# Substitutions in a nanobody designed against YghW

The target was the uncharacterized protein YghW from Escherichia coli O6:H1.

Target sequence: MNNHFGKGLMAGLKATHADSAVNVTKFCADYKRGFVLGYSHRMYEKTGDRQLSAWEAGILTRRYGLDKEMVMDFFRENNSCSTLRFFMAGYRLEN

Starting nanobody, numbered sequentially along the chain: QWQLVESGGGLVQAGGSLRLSCTASGFYAMPLRMGWYRQTAGNEREWVALIMLWQRMFYADSVKGRFTISRDNAKNTVYLQMNSLKPEDTAVYYCTANIPKEDQANTVEYWGQGTPVTVSS

A model of the two together, with the target as the first chain:
Amino acid sequence: MNNHFGKGLMAGLKATHADSAVNVTKFCADYKRGFVLGYSHRMYEKTGDRQLSAWEAGILTRRYGLDKEMVMDFFRENNSCSTLRFFMAGYRLEN
Amino acid sequence: QWQLVESGGGLVQAGGSLRLSCTASGFYAMPLRMGWYRQTAGNEREWVALIMLWQRMFYADSVKGRFTISRDNAKNTVYLQMNSLKPEDTAVYYCTANIPKEDQANTVEYWGQGTPVTVSS
Repeated sequence: MNNHFGKGLMAGLKATHADSAVNVTKFCADYKRGFVLGYSHRMYEKTGDRQLSAWEAGILTRRYGLDKEMVMDFFRENNSCSTLRFFMAGYRLEN
Repeated sequence: QWQLVESGGGLVQAGGSLRLSCTASGFYAMPLRMGWYRQTAGNEREWVALIMLWQRMFYADSVKGRFTISRDNAKNTVYLQMNSLKPEDTAVYYCTANIPKEDQANTVEYWGQGTPVTVSS
């Protein structure tokens, strides 16, 4: 019930497409953050492409109006600046 | 045949700690995800923690800062270190593992039998 991040995470891991910004306005920031991370990880599971997955997370973080600082840390843990760089590229491109 | 066996549950006083273990056998592939759920009497199972292939970890808000998930690939074991336990953490804890299908990116989700945890005040 109070696990909005977890609900978002599970939804993202199962999603075949990302929701539009309009459709997510009814969800809280914790849910949206979970969804972005779950969706990104699912994309990695499907494609094997860490850079594309980080890019998509950046796009969705901006699209959903989330604090990038709460999401971008997950892309530092790869011991590679390149995945964070792709996150930031997606974030900056999404208007 | 895939099999997940949990251990480490028991009775503990509030503020105490327990470490749950889940040992896997019969795997033909590395799990892409392993995690823990819990269930209180009369309620649906709720997600607690998840650890990904890359050691990336996620936690439910109710357990952040108190629980730590980890994974020992040499032993095919996932752990849940539970600290600062509260009576509301009382539940049956279930281990899960998501194993890739050979010809698809999809996974099969396996569940353990559960290990009970009781936290008294």

All structures and effects on binding were computational predictions, not measurements.

## R to L at position 33, R to T at 56, A to D at 105

The predicted binding call for this candidate was no change. It altered all three of the binder's complementarity-determining regions (CDRs), removing two positive charges and adding a negative one. Like the starting design, it could not be placed reliably on the target.

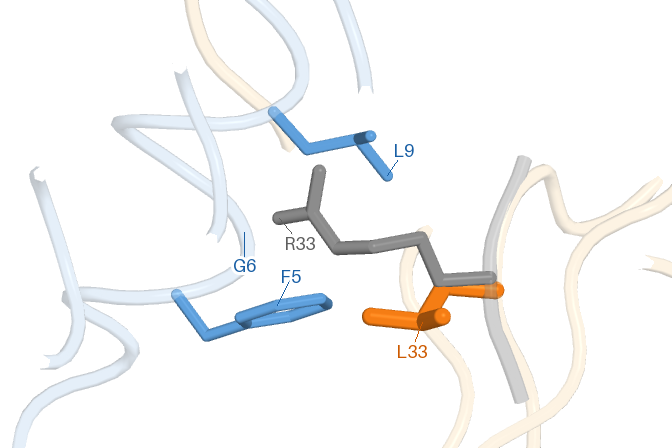
R to L at position 33 near target F5, G6 and L9, with the old binder overlaid on the new pose (old side chain gray, new orange, target blue). Dashes in these pictures mark polar contacts in a single prediction; the discussion ignores those that don't recur across predictions.

## M to L at position 52, R to I at 56, N to I at 106

On this prediction, the substitutions would make binding no different. Branched hydrophobic side chains in CDR2 and CDR3 left the binder's placement unresolved.

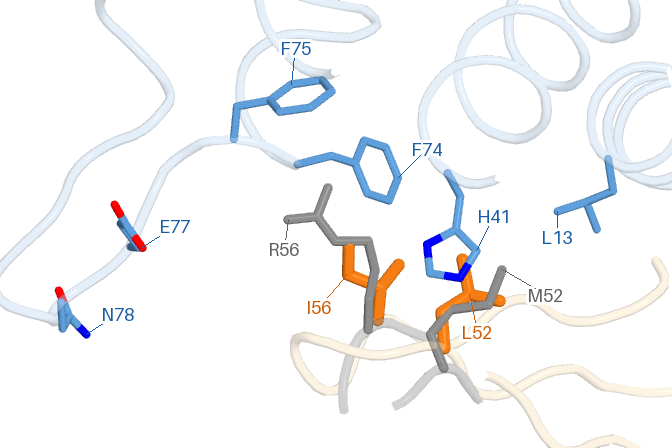
Substitutions to I56 and L52, with target L13, H41 and F74.

## W to S at position 54, A to D at 105, N to I at 106

With these substitutions present, the binder's hold was expected to remain as poor as at the start. Replacing a bulky CDR2 ring with serine, alongside two CDR3 changes, yielded no dependable contacts.

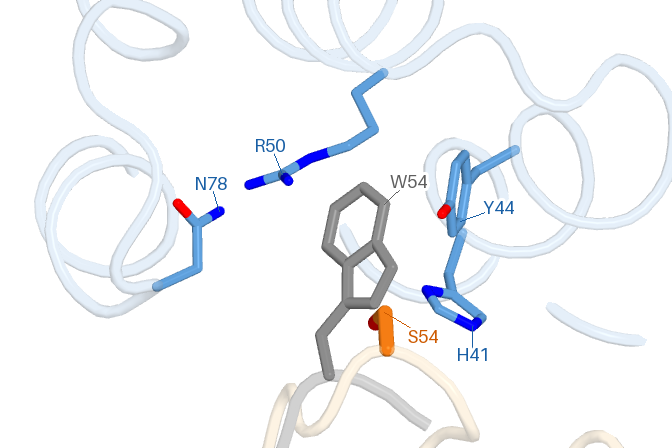
W to S at position 54, with target H41, Y44 and R50.

## R to L at position 33, W to S at 54, D to R at 103

Predicted affinity for this variant stayed the same. Removing a positive charge from CDR1, trimming CDR2 and reversing a CDR3 charge produced no credible binding mode.

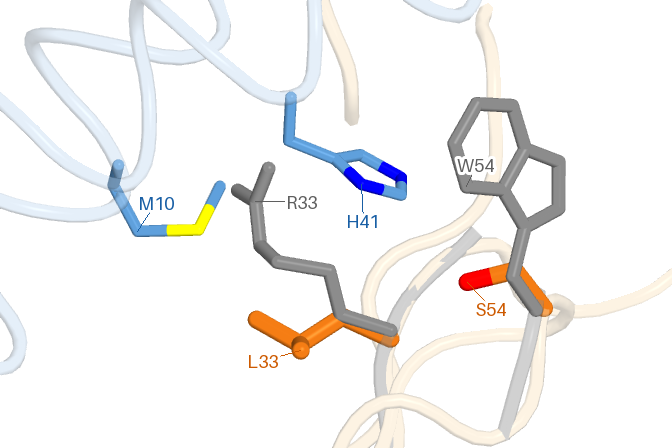
Substitutions to L33 and S54 near target M10 and H41, old binder overlaid.

## R to L at position 33, Y to W at 59, A to E at 105

The computed binding call was no change. This combination included a larger CDR2 ring and an extra CDR3 acid, but its orientation on the target remained uncertain.

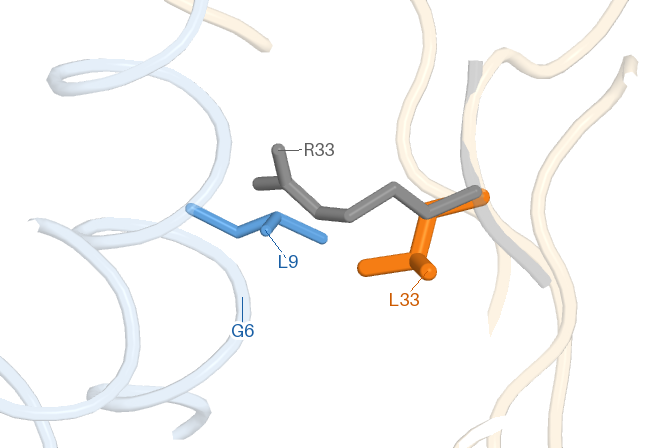
R to L at position 33 near target G6 and L9, old binder overlaid.

## M to L at position 52, W to D at 54, Q to T at 104

As modelled, these substitutions would leave binding as poor as before. CDR2 gained a leucine and an acid, and a polar CDR3 side chain was shortened, without a defined interface emerging.

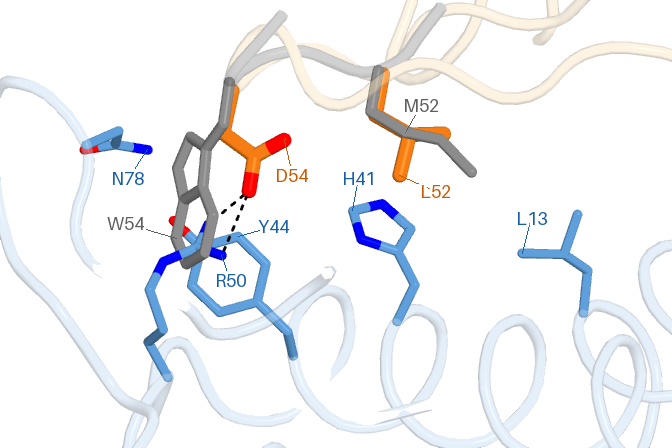
Substitutions to D54 and L52, with target H41, Y44 and R50.

## R to L at position 33, A to D at 105

With this pair in place, the predicted hold on the target was unchanged. The candidate repeated the first while retaining binder R56, and neither version docked convincingly.

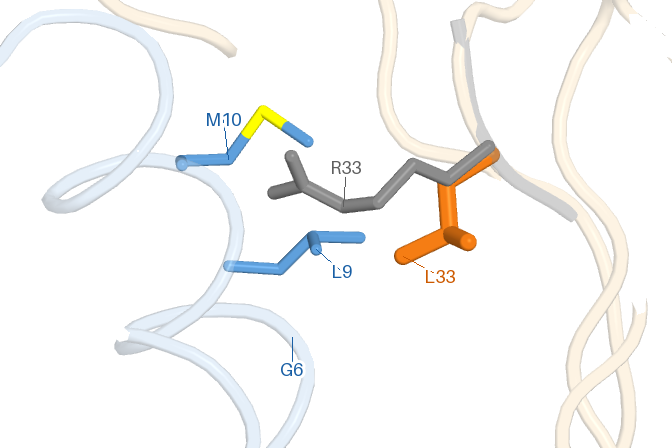
R to L at position 33 near target G6, L9 and M10, old binder overlaid.

## M to N at position 52, R to I at 56, Y to L at 59

Predicted affinity remained at the starting level. Redistributing polar and hydrophobic groups within CDR2 gave no trustworthy complex to interpret.

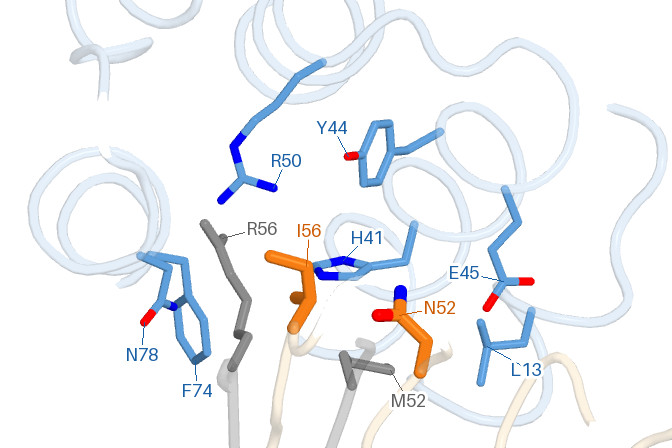
Substitutions to I56 and N52, with target H41, Y44 and F74.

## L to R at position 32, R to F at 56, N to L at 106

The predicted call for this set was no change. An added CDR1 charge and more hydrophobic CDR2 and CDR3 loops did not settle the pose, so the starting design remained the current lead.

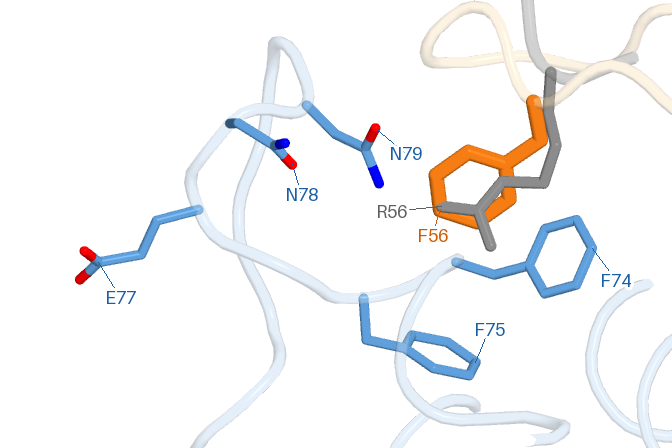
R to F at position 56, with target F74, F75 and N78.

## W to D at position 54, M to K at 57, E to Q at 109

On this prediction, the substitutions would make binding far stronger, and all three were carried forward. The binder now adopted a defined pose, in which D54 in CDR2 lay against target Y44 and formed a salt bridge with target R50. Neither K57 in CDR2 nor Q109 in CDR3 made a lasting target contact.

Aspartate can pair with arginine's charge in a way tryptophan cannot, which plausibly helped. However, D54 had brought no gain alongside binder L52 and T104. Either those substitutions masked its benefit, or K57 and Q109 contributed indirectly.

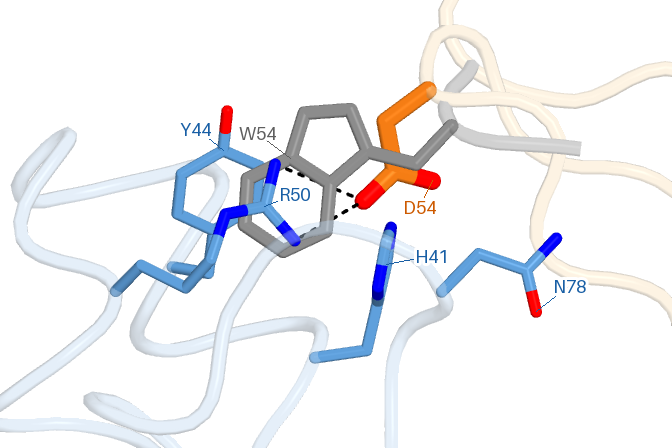
W to D at position 54, with target H41, Y44 and R50.

## Q to Y at position 104, A to E at 105

With this CDR3 pair present, the binder's hold was expected to loosen greatly, and the current lead was kept. In that lead, binder Q104 had no persistent contact, while A105 made a backbone hydrogen bond to target R42. Afterwards the binder could no longer be placed with confidence. Larger side chains may have disturbed the loop's close approach to the target, although the two effects were not separated.

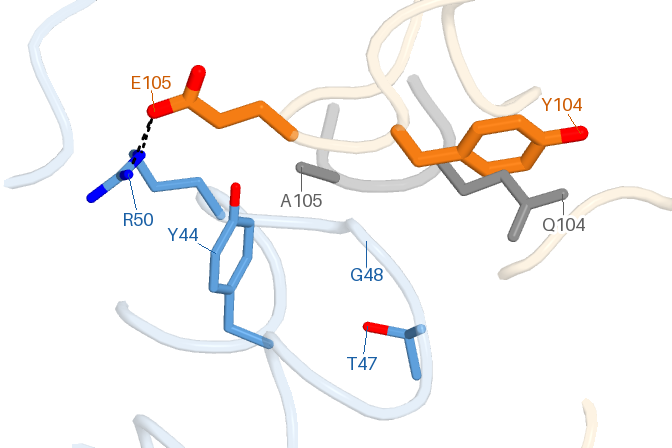
Substitutions to E105 and Y104 near target Y44, T47 and R50, old binder overlaid.

## M to T at position 52, R to N at 56, F to W at 58

Predicted affinity for this CDR2 variant went up slightly, making it the current lead. Binder M52 had touched target L13 and H41, whereas the shorter threonine kept only H41. N56 rested against target F74, as the arginine had. W58 retained phenylalanine's contacts with target F5, L9 and F74 but exchanged L37 for H41. Elsewhere, binder S62 gained contact with target M1. The small gain could not be assigned to any one substitution.

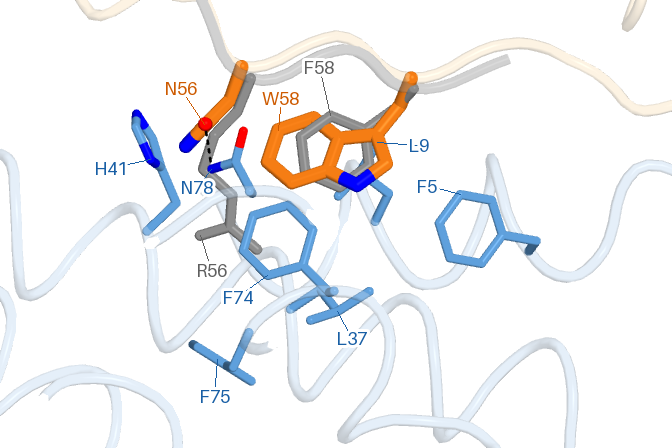
Substitutions to W58 and N56, with target F5, L9, L37, H41 and F74.

## T to Q at position 52, N to S at 56

The computed binding call was a large loss, and neither substitution was kept. Binder T52 and N56 had lain against target H41 and F74, respectively, but the candidate had no reliable pose. A long polar glutamine may have fitted poorly beside H41, or serine may have been too short to cover F74 as arginine and asparagine had.

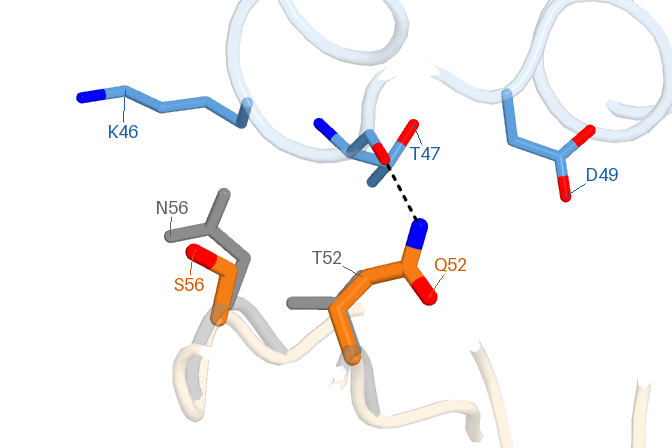
Substitutions to Q52 and S56 near target K46, T47 and D49, old binder overlaid.

## L to S at position 53, E to R at 102

On this prediction, the pair would leave binding about the same, so the current lead stood. Neither position 53 in CDR2 nor 102 in CDR3 engaged the target consistently before or after, which probably explained why even a charge reversal was tolerated. Elsewhere, binder N56 gained a hydrogen bond to target N79, binder R33 approached the similarly charged target R42, and binder S62 left target M1.

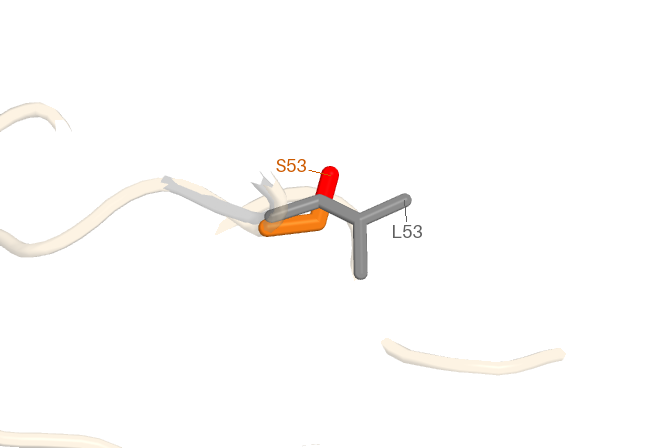
L to S at position 53, with no target residue near enough to draw.

## W to F at position 58, T to V at 107

With both substitutions present, the binder's hold was predicted to tighten slightly, and this candidate became the current lead. The restored F58 in CDR2 regained target L37 in place of H41 and kept F5, L9 and F74, a wholly hydrophobic set suited to a phenyl ring. In CDR3, V107 grazed target R42, where threonine had made no stable contact.

Binder R33 also moved near target R42, and binder S62 lost target M1. Either substitution could have supplied the gain, and because W58 had itself arrived in a slightly improved candidate, any preference between the rings was uncertain.

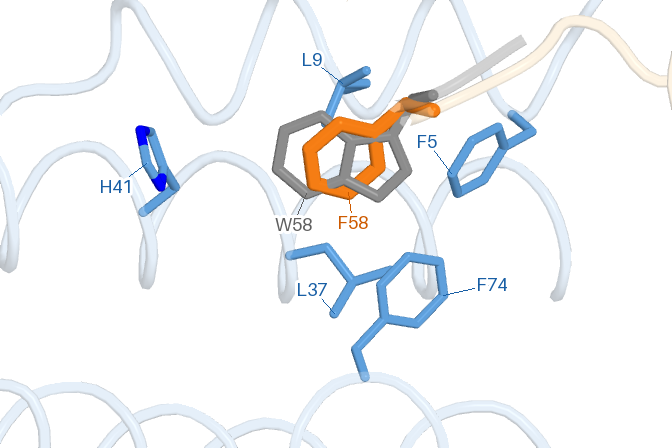
W to F at position 58, with target F5, L9, L37, H41 and F74.

## F to W at position 58, V to D at 107

Predicted affinity stayed about the same, and the current lead was retained. Binder W58 again traded target L37 for H41. D107 replaced valine's glancing contact with a salt bridge to target R42, but also sat near the negative target E45, so attraction and repulsion may have offset each other.

Binder A105 gained contact with target K46, while framework W47 lost target F5. Two like-charge pairings also disappeared, binder D61 with target D30 and binder K64 with target R33. Amid these shifts, a new salt bridge did not amount to a better design.

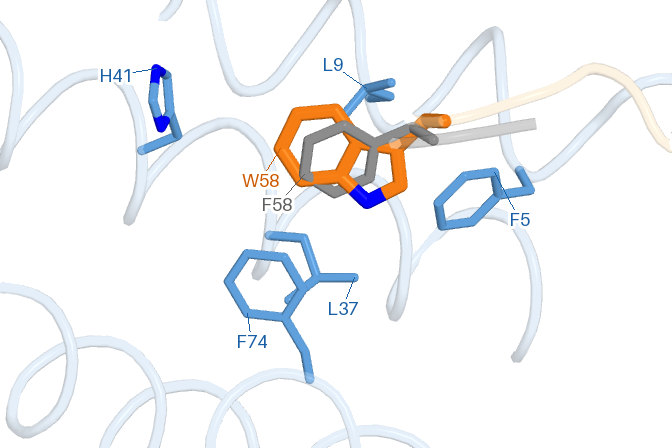
F to W at position 58, with target F5, L9, L37, H41 and F74.

## T to L at position 52, L to S at 53, E to R at 102

The predicted binding call was a large loss, and the candidate was set aside. Binder L52 still met target H41, S53 now brushed target H41 and E45, and R102 remained unengaged. However, binder D54 lost its packing against target Y44 and R50, and binder W47 lost target F5.

S53 and R102 had been roughly neutral in the preceding lead, which made L52 the likeliest cause. Size alone was a poor explanation, since methionine had been accommodated there. Leucine's branched, less adaptable shape may have displaced the neighbouring part of CDR2.

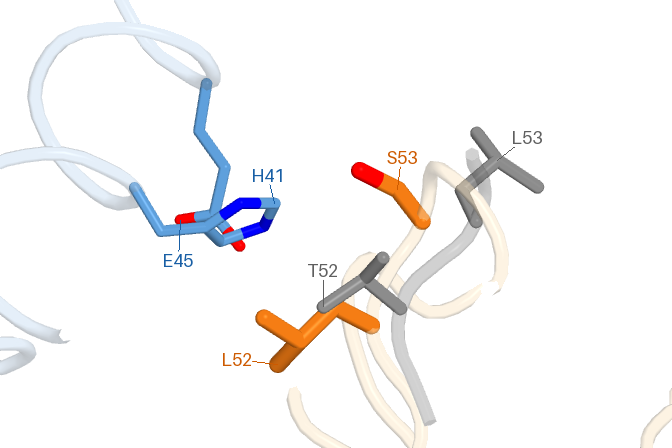
Substitutions to L52 and S53, with target H41 and E45.

## R to L at position 33, T to L at 52, Q to E at 109

On this prediction, the substitutions would make binding far weaker, and none was adopted. In the current lead, binder R33 in CDR1 lay against target L13 and formed a salt bridge with target E45, despite the nearby positive R42. Binder T52 contacted target H41, while Q109 had no regular partner.

The candidate lacked a dependable pose. Leucine at 33 could not supply the salt bridge, and L52 was already suspect, but an indirect effect of restoring E109 could not be excluded.

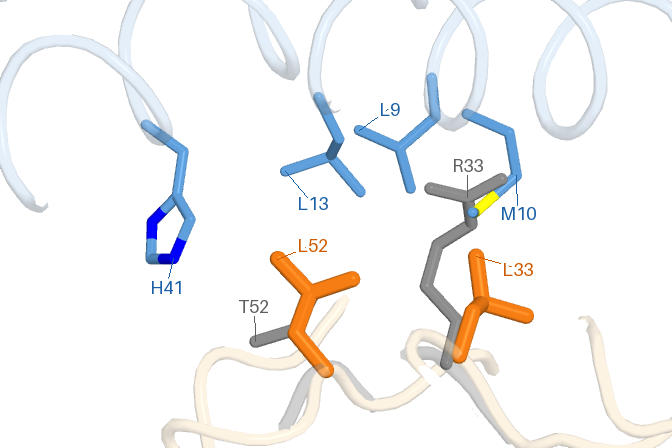
Substitutions to L33 and L52 near target L9, M10, L13 and H41, old binder overlaid.

## Retained substitutions and target preferences

The best design overall was the lead obtained with W to F at position 58 and T to V at 107: QWQLVESGGGLVQAGGSLRLSCTASGFYAMPLRMGWYRQTAGNEREWVALITLDQNKFYADSVKGRFTISRDNAKNTVYLQMNSLKPEDTAVYYCTANIPKEDQANVVQYWGQGTPVTVSS

It differed from the start by M to T at position 52, W to D at 54, R to N at 56, M to K at 57, T to V at 107 and E to Q at 109. Its predicted binding was far better, although the interface was modelled with only moderate confidence.

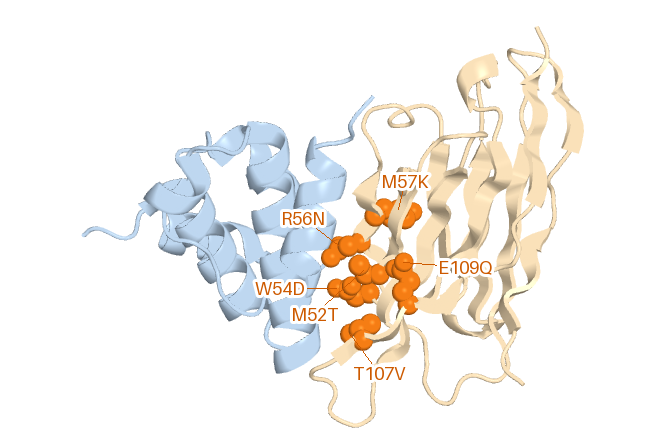
The final complex, with the target pale blue, the binder pale orange and side chains that differ from the start as orange spheres.

Against this largely helical site, the predictions favored aromatic cover of the hydrophobic surface. Binder F58 met target F5, L9, L37 and F74, with tryptophan a close alternative, and framework W47, which was never varied, met target F5, G6, L9 and M10. They also favored designs with complementary charges: an acid at binder position 54 beside target Y44 and R50, and arginine at binder position 33 facing target E45, which binder L32 also touched. Threonine or methionine suited position 52 beside target H41, and binder Q104 and A105 made backbone hydrogen bonds to target R42 in the final model.

The predictions disfavored combinations that put leucine or glutamine at binder position 52, enlarged positions 104 and 105 together, or removed binder R33. An acid at 107, close to both target R42 and E45, brought no evident benefit. Because every candidate carried several substitutions, these preferences for individual positions remained inferences.